Reshaping a nanobody against a BlaI/MecI/CopY family regulator

The target was a transcriptional regulator of the BlaI/MecI/CopY family from Alphaproteobacteria, possibly just one domain of it. The site comprised its N-terminal loop and adjoining helix, a largely hydrophobic helical region further along the chain, and the loop that follows.

Target sequence: MTPLPNPPELILLKALWAHGDMPVRRLHDVCASDLGWSFSSTRKTIDRMADKGFVSVHKGSGPAKVSARVSKTTTLARMARAFFGQVLEVDGPLPATAFSGSRLLSDEELDELEGLLDLRDH

Starting nanobody: QVQLQESGGGLVQAGGSLRLSCAASGRTDSSTPMGWFRQAPGKEREFVATVISLFDITVYADFVKGRFTLSRDNAKNMVYLQMNSLKPEDTAVYYCGAFVFDSSSSSNLYTPYWGQGTQVTVSS

Here is the predicted structure of the unmutated complex.
Amino acid sequence: MTPLPNPPELILLKALWAHGDMPVRRLHDVCASDLGWSFSSTRKTIDRMADKGFVSVHKGSGPAKVSARVSKTTTLARMARAFFGQVLEVDGPLPATAFSGSRLLSDEELDELEGLLDLRDH
Amino acid sequence: QVQLQESGGGLVQAGGSLRLSCAASGRTDSSTPMGWFRQAPGKEREFVATVISLFDITVYADFVKGRFTLSRDNAKNMVYLQMNSLKPEDTAVYYCGAFVFDSSSSSNLYTPYWGQGTQVTVSS
């Protein structure tokens, strides 16, 4: 079973999806106010996320860089299906319009999300 | 580990308004989905509205969209449901729910926590 990101892991992924690949220190700085924890906690969390396949950490001669390895739309579709199925007990298609007020998604990403949610109902 | 307390219910005439409040305490934060559900006598509990701040979304059941507005005050750990244009069919016990993600489980489950409910009665 492929795990879903927990809330701190999703905060880190959202920064990577919004800003692209970045050094571990910059990722922590971008997320620090939302996370509310130390750099060492962020680094340990990133290492665990790499073990789960959520990110890649690229070590070279410069600072280690972090890349997201899961797509935004696929991850949100999986999390939405889990929440709506378990909590809201919605068994039919999930309308992408539930996300239309979100600042996370572009119009193109909303169209992709709608397709992913419709396919997962089958 | 999460306690929820609803308030703001009561008796109102059709077309009237009420504002429900839900205070959360314990192991919750702004990323914890919270929402409102209702249960009329002889019926199963049904979804009304939820806010999922981590996804930056608010979701309403089709039957209440446009009449009810959900809002959240993260500083006070409060969730509100403004109910306008109330109909007798809205008569129910309204429950606040919080859904804590179980990060220790391999099954990716939410653990639900419920308040005791607040009665809303809409008369003709």
């Amino acid at each position: 079973m492929t795990p879903l990101p927990n809330p701190p892991e999703l905060i880190l992924l959202k920064a990577l999806w919004a800003h692209g690949d970045m050094p571990v220190r910059r990722l922590h700085d971008v997320c620090a106010s939302d996370l509310g924890w130390s750099f060492s906690s962020t680094r340990k969390t990133i290492d665990r996320m790499a073990d789960k396949g959520f990110v890649s950490v690229h070590k070279g001669s410069g600072p280690a860089k972090v890349s997201a390895r899961v797509s935004k739309t696929t991850t949100l579709a999986r999390m939405a299906r889990a929440f709506f199925g378990q909590v809201l007990e919605v068994d039919g298609p999930l309308p992408a319009t539930a996300f239309s007020g979100s600042r996370l998604l572009s119009d193109e990403e909303l169209d992709e999300l709608e397709g992913l949610l419709d396919l997962r109902d089958h | 580990q999460v306690q929820l307390q609803e308030s703001g219910g009561g008796l109102v005439q059709a077309g009237g308004s009420l504002r429900l409040s839900c205070a959360a305490s314990g192991r919750t934060d702004s990323s914890t989905p919270m929402g409102w559900f209702r249960q009329a006598p002889g019926k199963e509990r049904e979804f009304v509205a939820t806010v999922i701040s981590l996804f930056d979304i608010t979701v309403y059941a089709d039957f209440v969209k446009g009449r009810f507005t959900l809002s959240r005050d993260n500083a006070k750990n409060m969730v509100y449901l403004q109910m306008n244009s109330l109909k007798p069919e809205d008569t129910a016990v309204y429950y606040c729910g919080a859904f804590v993600f179980d990060s220790s489980s391999s099954s990716n489950l939410y653990t639900p926590y419920w308040g005791q409910g607040t009665q809303v009665t809409v008369s003709s």

Numbering runs sequentially along each chain, without an antibody scheme, and every mutation belongs to the binder. Nothing was measured: all structures and binding outcomes were computed. A script chose the mutations, applying each step to the current lead, the best design up to that point.

Step 1 introduced P33G/D56A, and the predicted hold on the target was neither firmer nor looser. In CDR1, P33 had rested against target F83, which glycine only grazed. In CDR2, alanine gave up the hydrogen bond from D56 to the backbone of target R103, and binder F55 lost its own to target S102. These contacts were apparently dispensable.

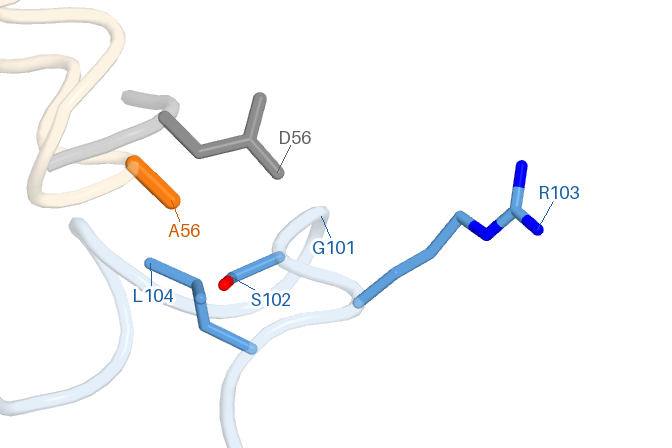
D56A beside target S102, R103 and L104, with the old side chain gray, the new one orange and target residues blue. These views use one predicted model apiece and draw its polar contacts as dashes; the description keeps to bonds found in a majority of the models.

Step 2, D56S, looked like a wash in the prediction. Serine only brushed target G101 and S102, again suggesting that the bond to target R103 contributed little.

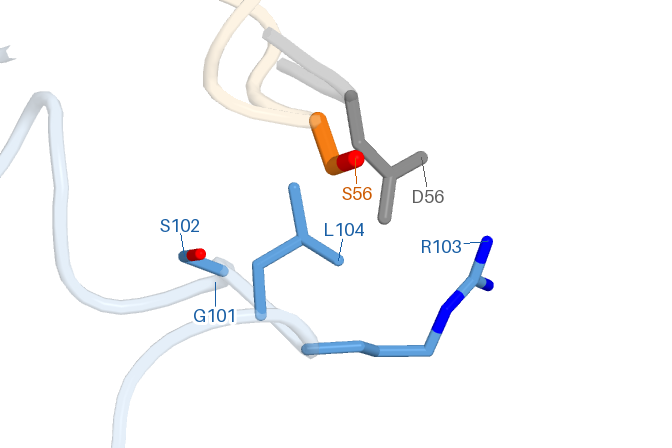
D56S beside target G101 through L104.

With P33A/S103D in step 3, affinity was expected to hold steady. Alanine kept proline's contact with target F83. In CDR3, S103 had scarcely reached target N6, whereas aspartate lay against it and formed a hydrogen bond. The pairing left each mutation's individual effect unknown.

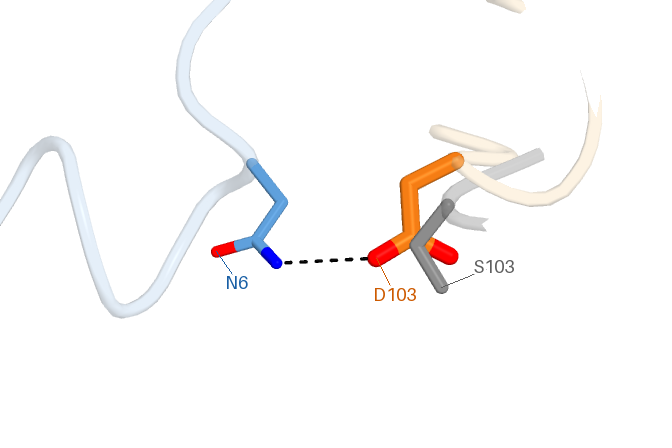
S103D beside target N6.

Step 4, T50Y/F55E, was computed to be unfavorable for binding, and the variant could not be placed reliably. Both positions lie in CDR2, where T50 had met target F83, and F55 had nestled among target L10, L76 and M79. A charge in that greasy patch, or tyrosine's bulk at position 50, could have been responsible.

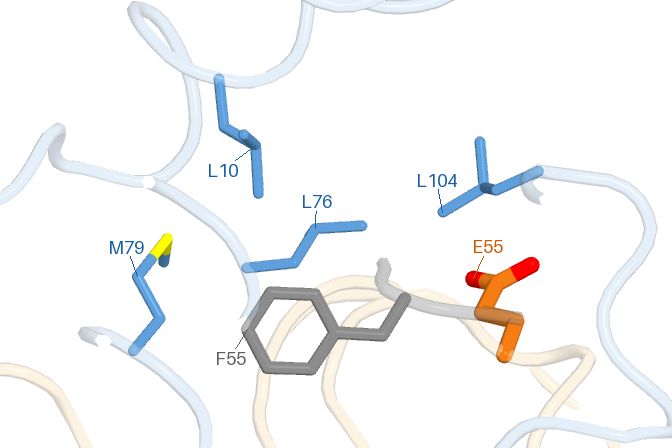
F55E, laid onto the earlier design's pose, near target L10, L76 and M79.

In step 5, the binder with S103D alone was predicted to outbind the current lead, and replaced it. Aspartate settled against target N6, a plausible partner for a carboxylate, although binder F55 lost target M79 and binder Y110 lost target V87. In hindsight, P33A may have masked this benefit in step 3.

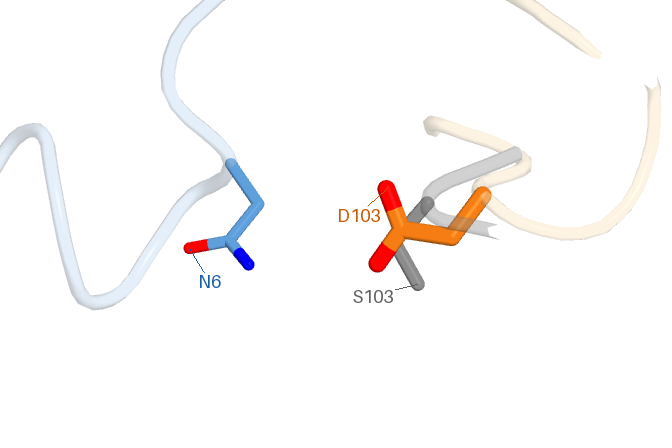
S103D beside target N6.

Step 6 made F101L, which loosened binding in the modeled complex. The CDR3 phenylalanine had spanned target L4, N6 and P7, but leucine retained only L4. The pose shifted, and new contacts, including binder N108 with target L4, did not compensate. A broad, flat ring seemed better suited to covering this proline-rich stretch.

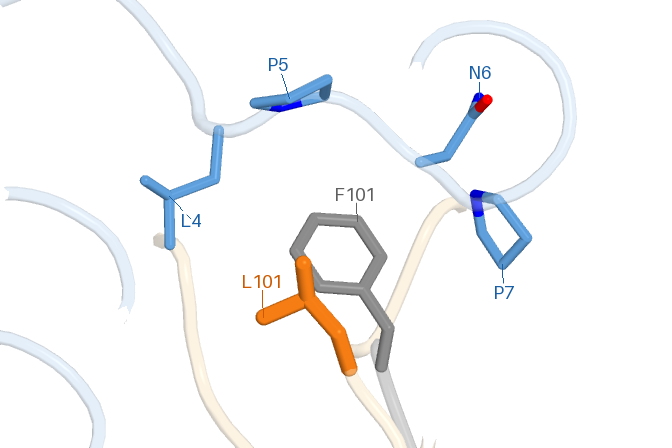
F101L beside target L4 through P7.

Step 7, D29N/Y110R, also gave a looser predicted hold, and no trustworthy pose emerged. D29 in CDR1 had only skirted target P7, while Y110 in CDR3 had lain against target F83 and hydrogen-bonded to Q86 through the backbone. Replacing that ring with a charge was the likelier culprit, though neither mutation was tested alone.

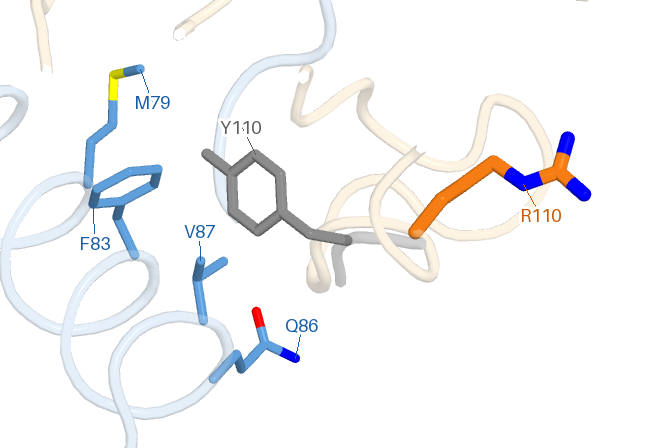
Y110R with target F83, Q86 and V87.

Step 8 applied D56S to the current lead, and the predicted result looked like a draw. Aspartate's contact with target S102 gave way to a hydrogen bond between the two backbones, which requires no particular side chain. Binder Y110 also reached target A82, without evident benefit.

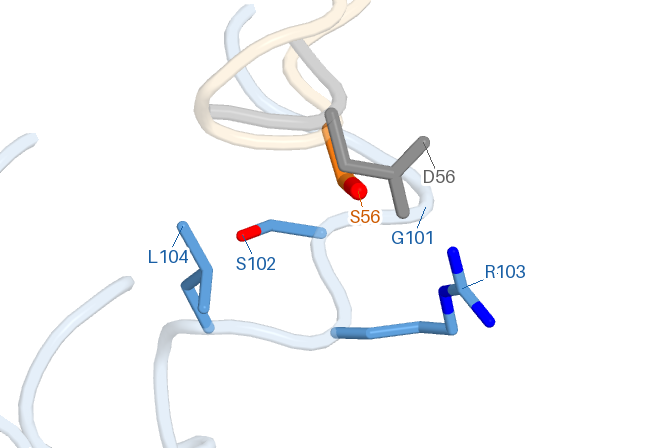
D56S beside target G101 through L104.

With F55L/L109G in step 9, affinity was expected to rise, and both mutations were carried forward. F55 had touched target L10, W17 and L76 and hydrogen-bonded to S102; leucine instead met target M79. In CDR3, glycine surrendered the contact of L109 with target L4 and its backbone bond to target Q86. The pose shifted, bringing binder I52, L54 and F101 against target F83, P7 and P5, respectively. Smaller side chains may have let the loops seat better, but the credit could not be divided.

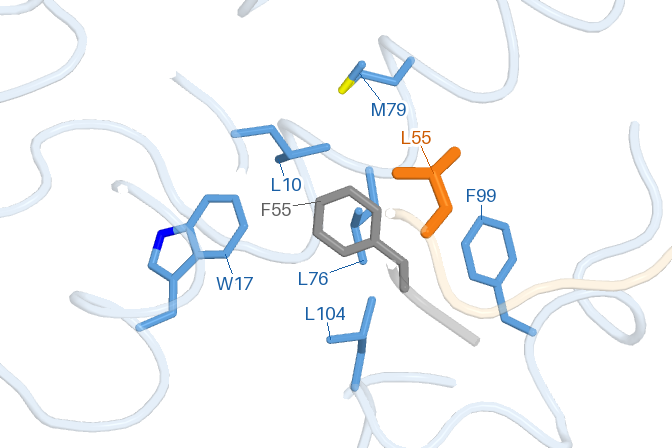
F55L among target L10, W17, L76 and M79.

The computed effect of step 10, L54F/Y110G, was unfavorable. L54 in CDR2 had fitted against target P7, L10 and I11, with a backbone hydrogen bond to K14; phenylalanine moved to target M79 and A80. Glycine lost the hold of Y110 on target F83, Q86 and V87. As the pose changed, binder F101 also left target P5, N6 and P7. Either mutation might have unseated the loops.

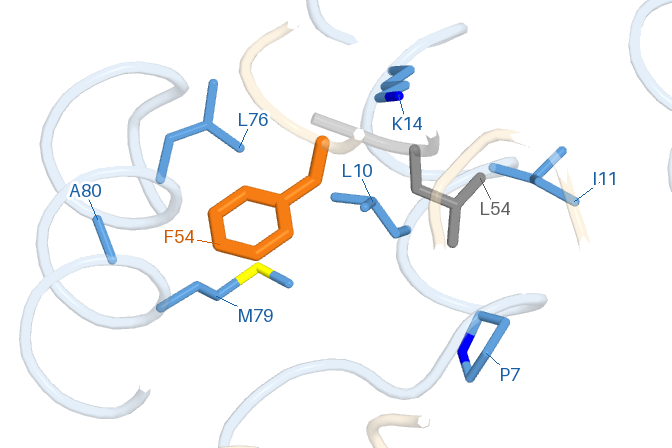
L54F with target P7, L10, I11, K14, M79 and A80.

In step 11, the binder with G109T was predicted to underperform the current lead. Both residues merely grazed target Q86, so their direct contacts did not explain the result. Binder N108 gained a backbone bond to target Q86 while binder F101 lost target P5, hinting that branched threonine altered how CDR3 lay.

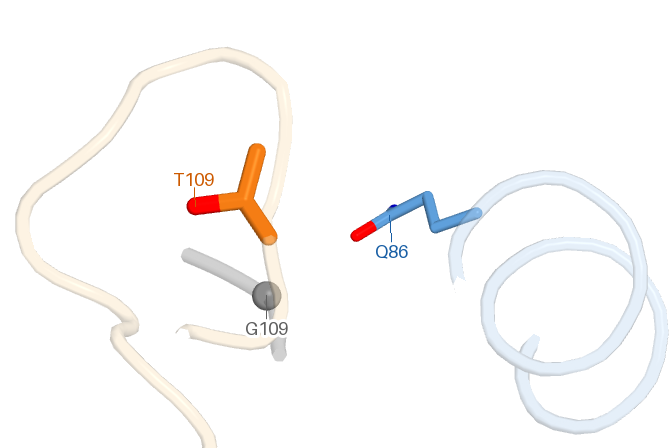
G109T beside target Q86.

Step 12, D103S/Y110F, greatly loosened binding in the model. In the current lead, D103 hydrogen-bonded to target N6 and formed a salt bridge with target K52, despite the nearby negative charge of target E9. Serine still touched N6 but made neither bond. Phenylalanine preserved the contacts of Y110 and added target A82. Suspicion therefore fell on position 103, although the missing tyrosine hydroxyl could not be excluded.

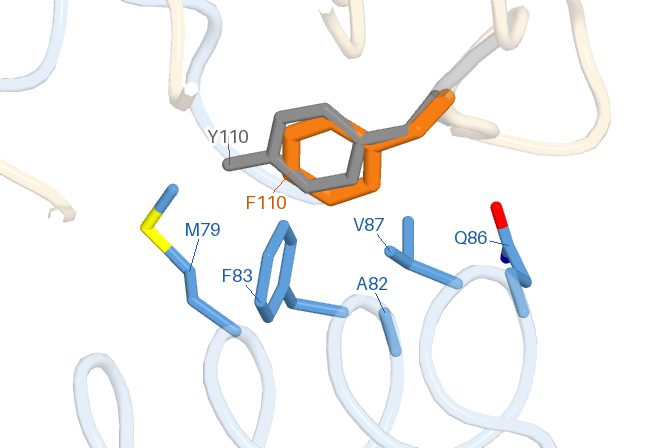
Y110F beside target A82, F83, Q86 and V87.

Step 13 returned to F101L, and the predicted grip was far weaker than the current lead's. Phenylalanine had covered target L4 through P7, and leucine again kept only L4. Binder L54 also lost target P7 and K14, suggesting that the ring helped position CDR2 as well.

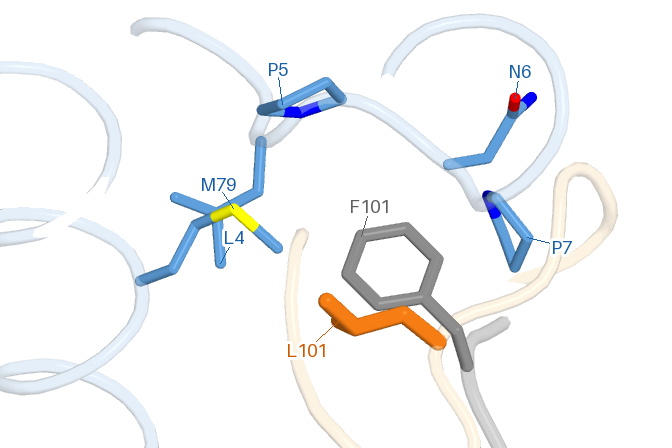
F101L beside target L4 through P7.

Step 14, P33L/F101L, looked like a long stride backward in the prediction. Leucine at position 33 still met target F83, but leucine at 101 again held only target L4. The pose shifted, separating binder I52 from target F83 and binder L54 from target P7. F101L alone had been enough for a large predicted loss, so P33L could not be blamed.

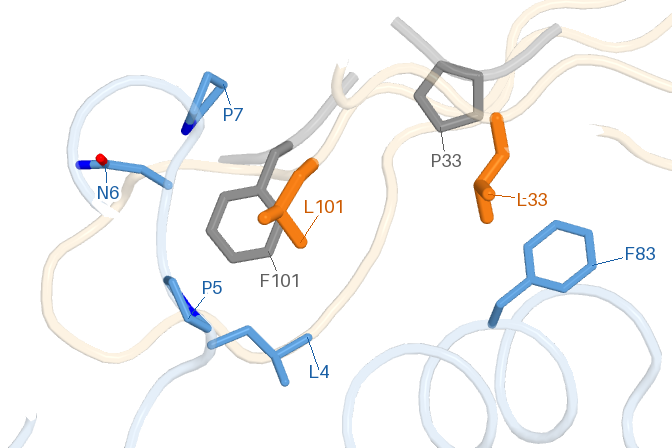
P33L/F101L with target F83 and L4 through P7.

With D103N in step 15, affinity was expected to fall sharply. Asparagine hydrogen-bonded to target N6, E9 and the backbone of L4, but could not form the salt bridge with target K52. Elsewhere, binder F37, L54 and F101 lost contacts with target L88, K14 and P7, respectively. Since the two side chains are similar in size, charge was the probable difference: additional hydrogen bonds did not replace it.

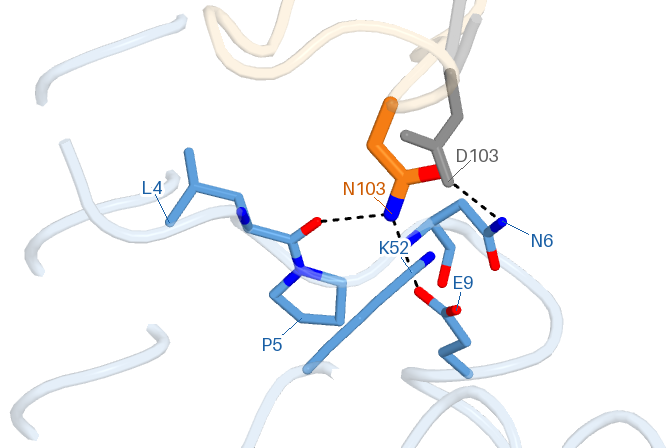
D103N among target L4, N6, E9 and K52.

Step 16, I52H, was computed to favor binding and became the current lead. This CDR2 position contacted target F83 before and after, so histidine's flat ring may simply have suited an aromatic partner better. Binder T50 gained target L88 and binder I57 gained target F83, while binder F37 and F99, respectively, lost those partners. The contacts alone did not settle the cause.

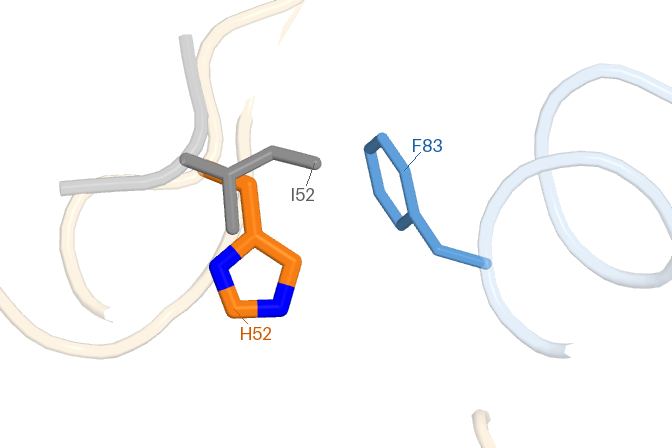
I52H beside target F83.

In step 17, the binder with S31T/S53E was predicted to match the current lead. Threonine in CDR1 made fuller contact with target P7 than serine had. Glutamate in CDR2, like the serine it replaced, only skimmed target K14, so the opposite charges yielded no salt bridge.

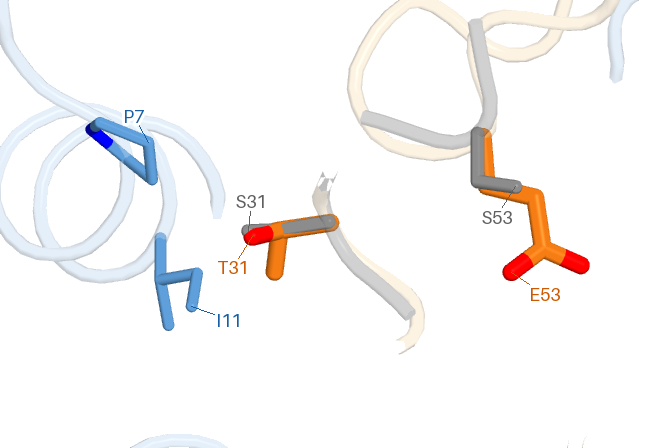
S31T/S53E near target P7 and I11.

Step 18 made D56S, which left modeled binding essentially unchanged. Aspartate had touched target S102 and L104 and hydrogen-bonded to S102 and the backbone of R103. Serine kept only glancing contacts, and binder I57 lost target F83. Even a well-connected residue could evidently be replaced, perhaps because water competes for such bonds.

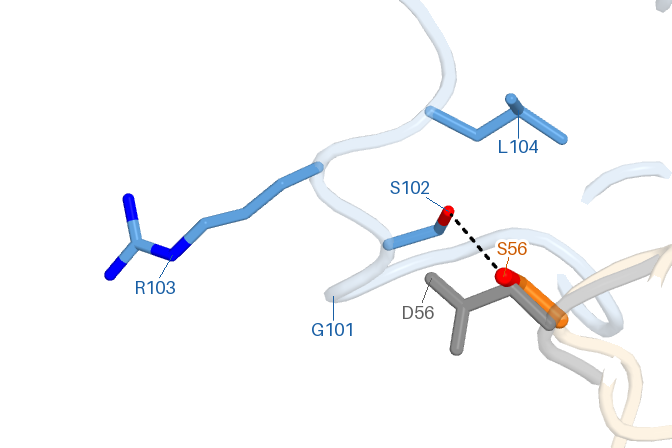
D56S beside target G101 through L104.

The best design overall came from step 16 and carried I52H/F55L/S103D/L109G. It was predicted to bind far better than the starting nanobody, with moderate confidence in its modeled interface.

Final nanobody: QVQLQESGGGLVQAGGSLRLSCAASGRTDSSTPMGWFRQAPGKEREFVATVHSLLDITVYADFVKGRFTLSRDNAKNMVYLQMNSLKPEDTAVYYCGAFVFDDSSSSNGYTPYWGQGTQVTVSS

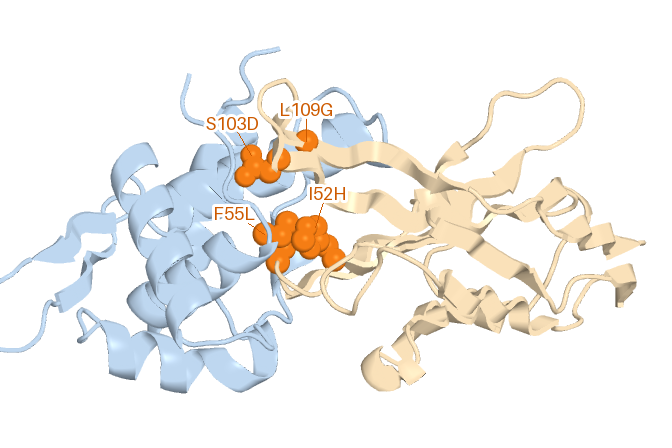
The whole final complex, with the target pale blue, the binder pale orange and side chains that differ from the start as orange spheres.

For this target, the predictions favored a broad hydrophobic interface with a well-placed negative charge. The clearest preferences were for phenylalanine at binder position 101, covering target L4 through P7, and aspartate at 103, reaching target N6 and K52. Histidine was preferred to isoleucine at binder position 52, against target F83, and glycine to threonine at 109. Paired mutations gave weaker support for leucines at binder positions 54 and 55, facing target P7, L10, I11 and M79, and for an aromatic residue at 110, beside target F83 and V87. In the model, binder F37, F47, T50, I57, V59 and F99 completed the cover over target F83, F84, V87 and L88. Binder position 56 was tolerant, and changes at 31 and 53 together brought no gain. The predictions argued against losing the ring at 101 or the charge at 103 and, less certainly, against extra bulk at 50 or 54, a charge at 55 or 110, or glycine at 110.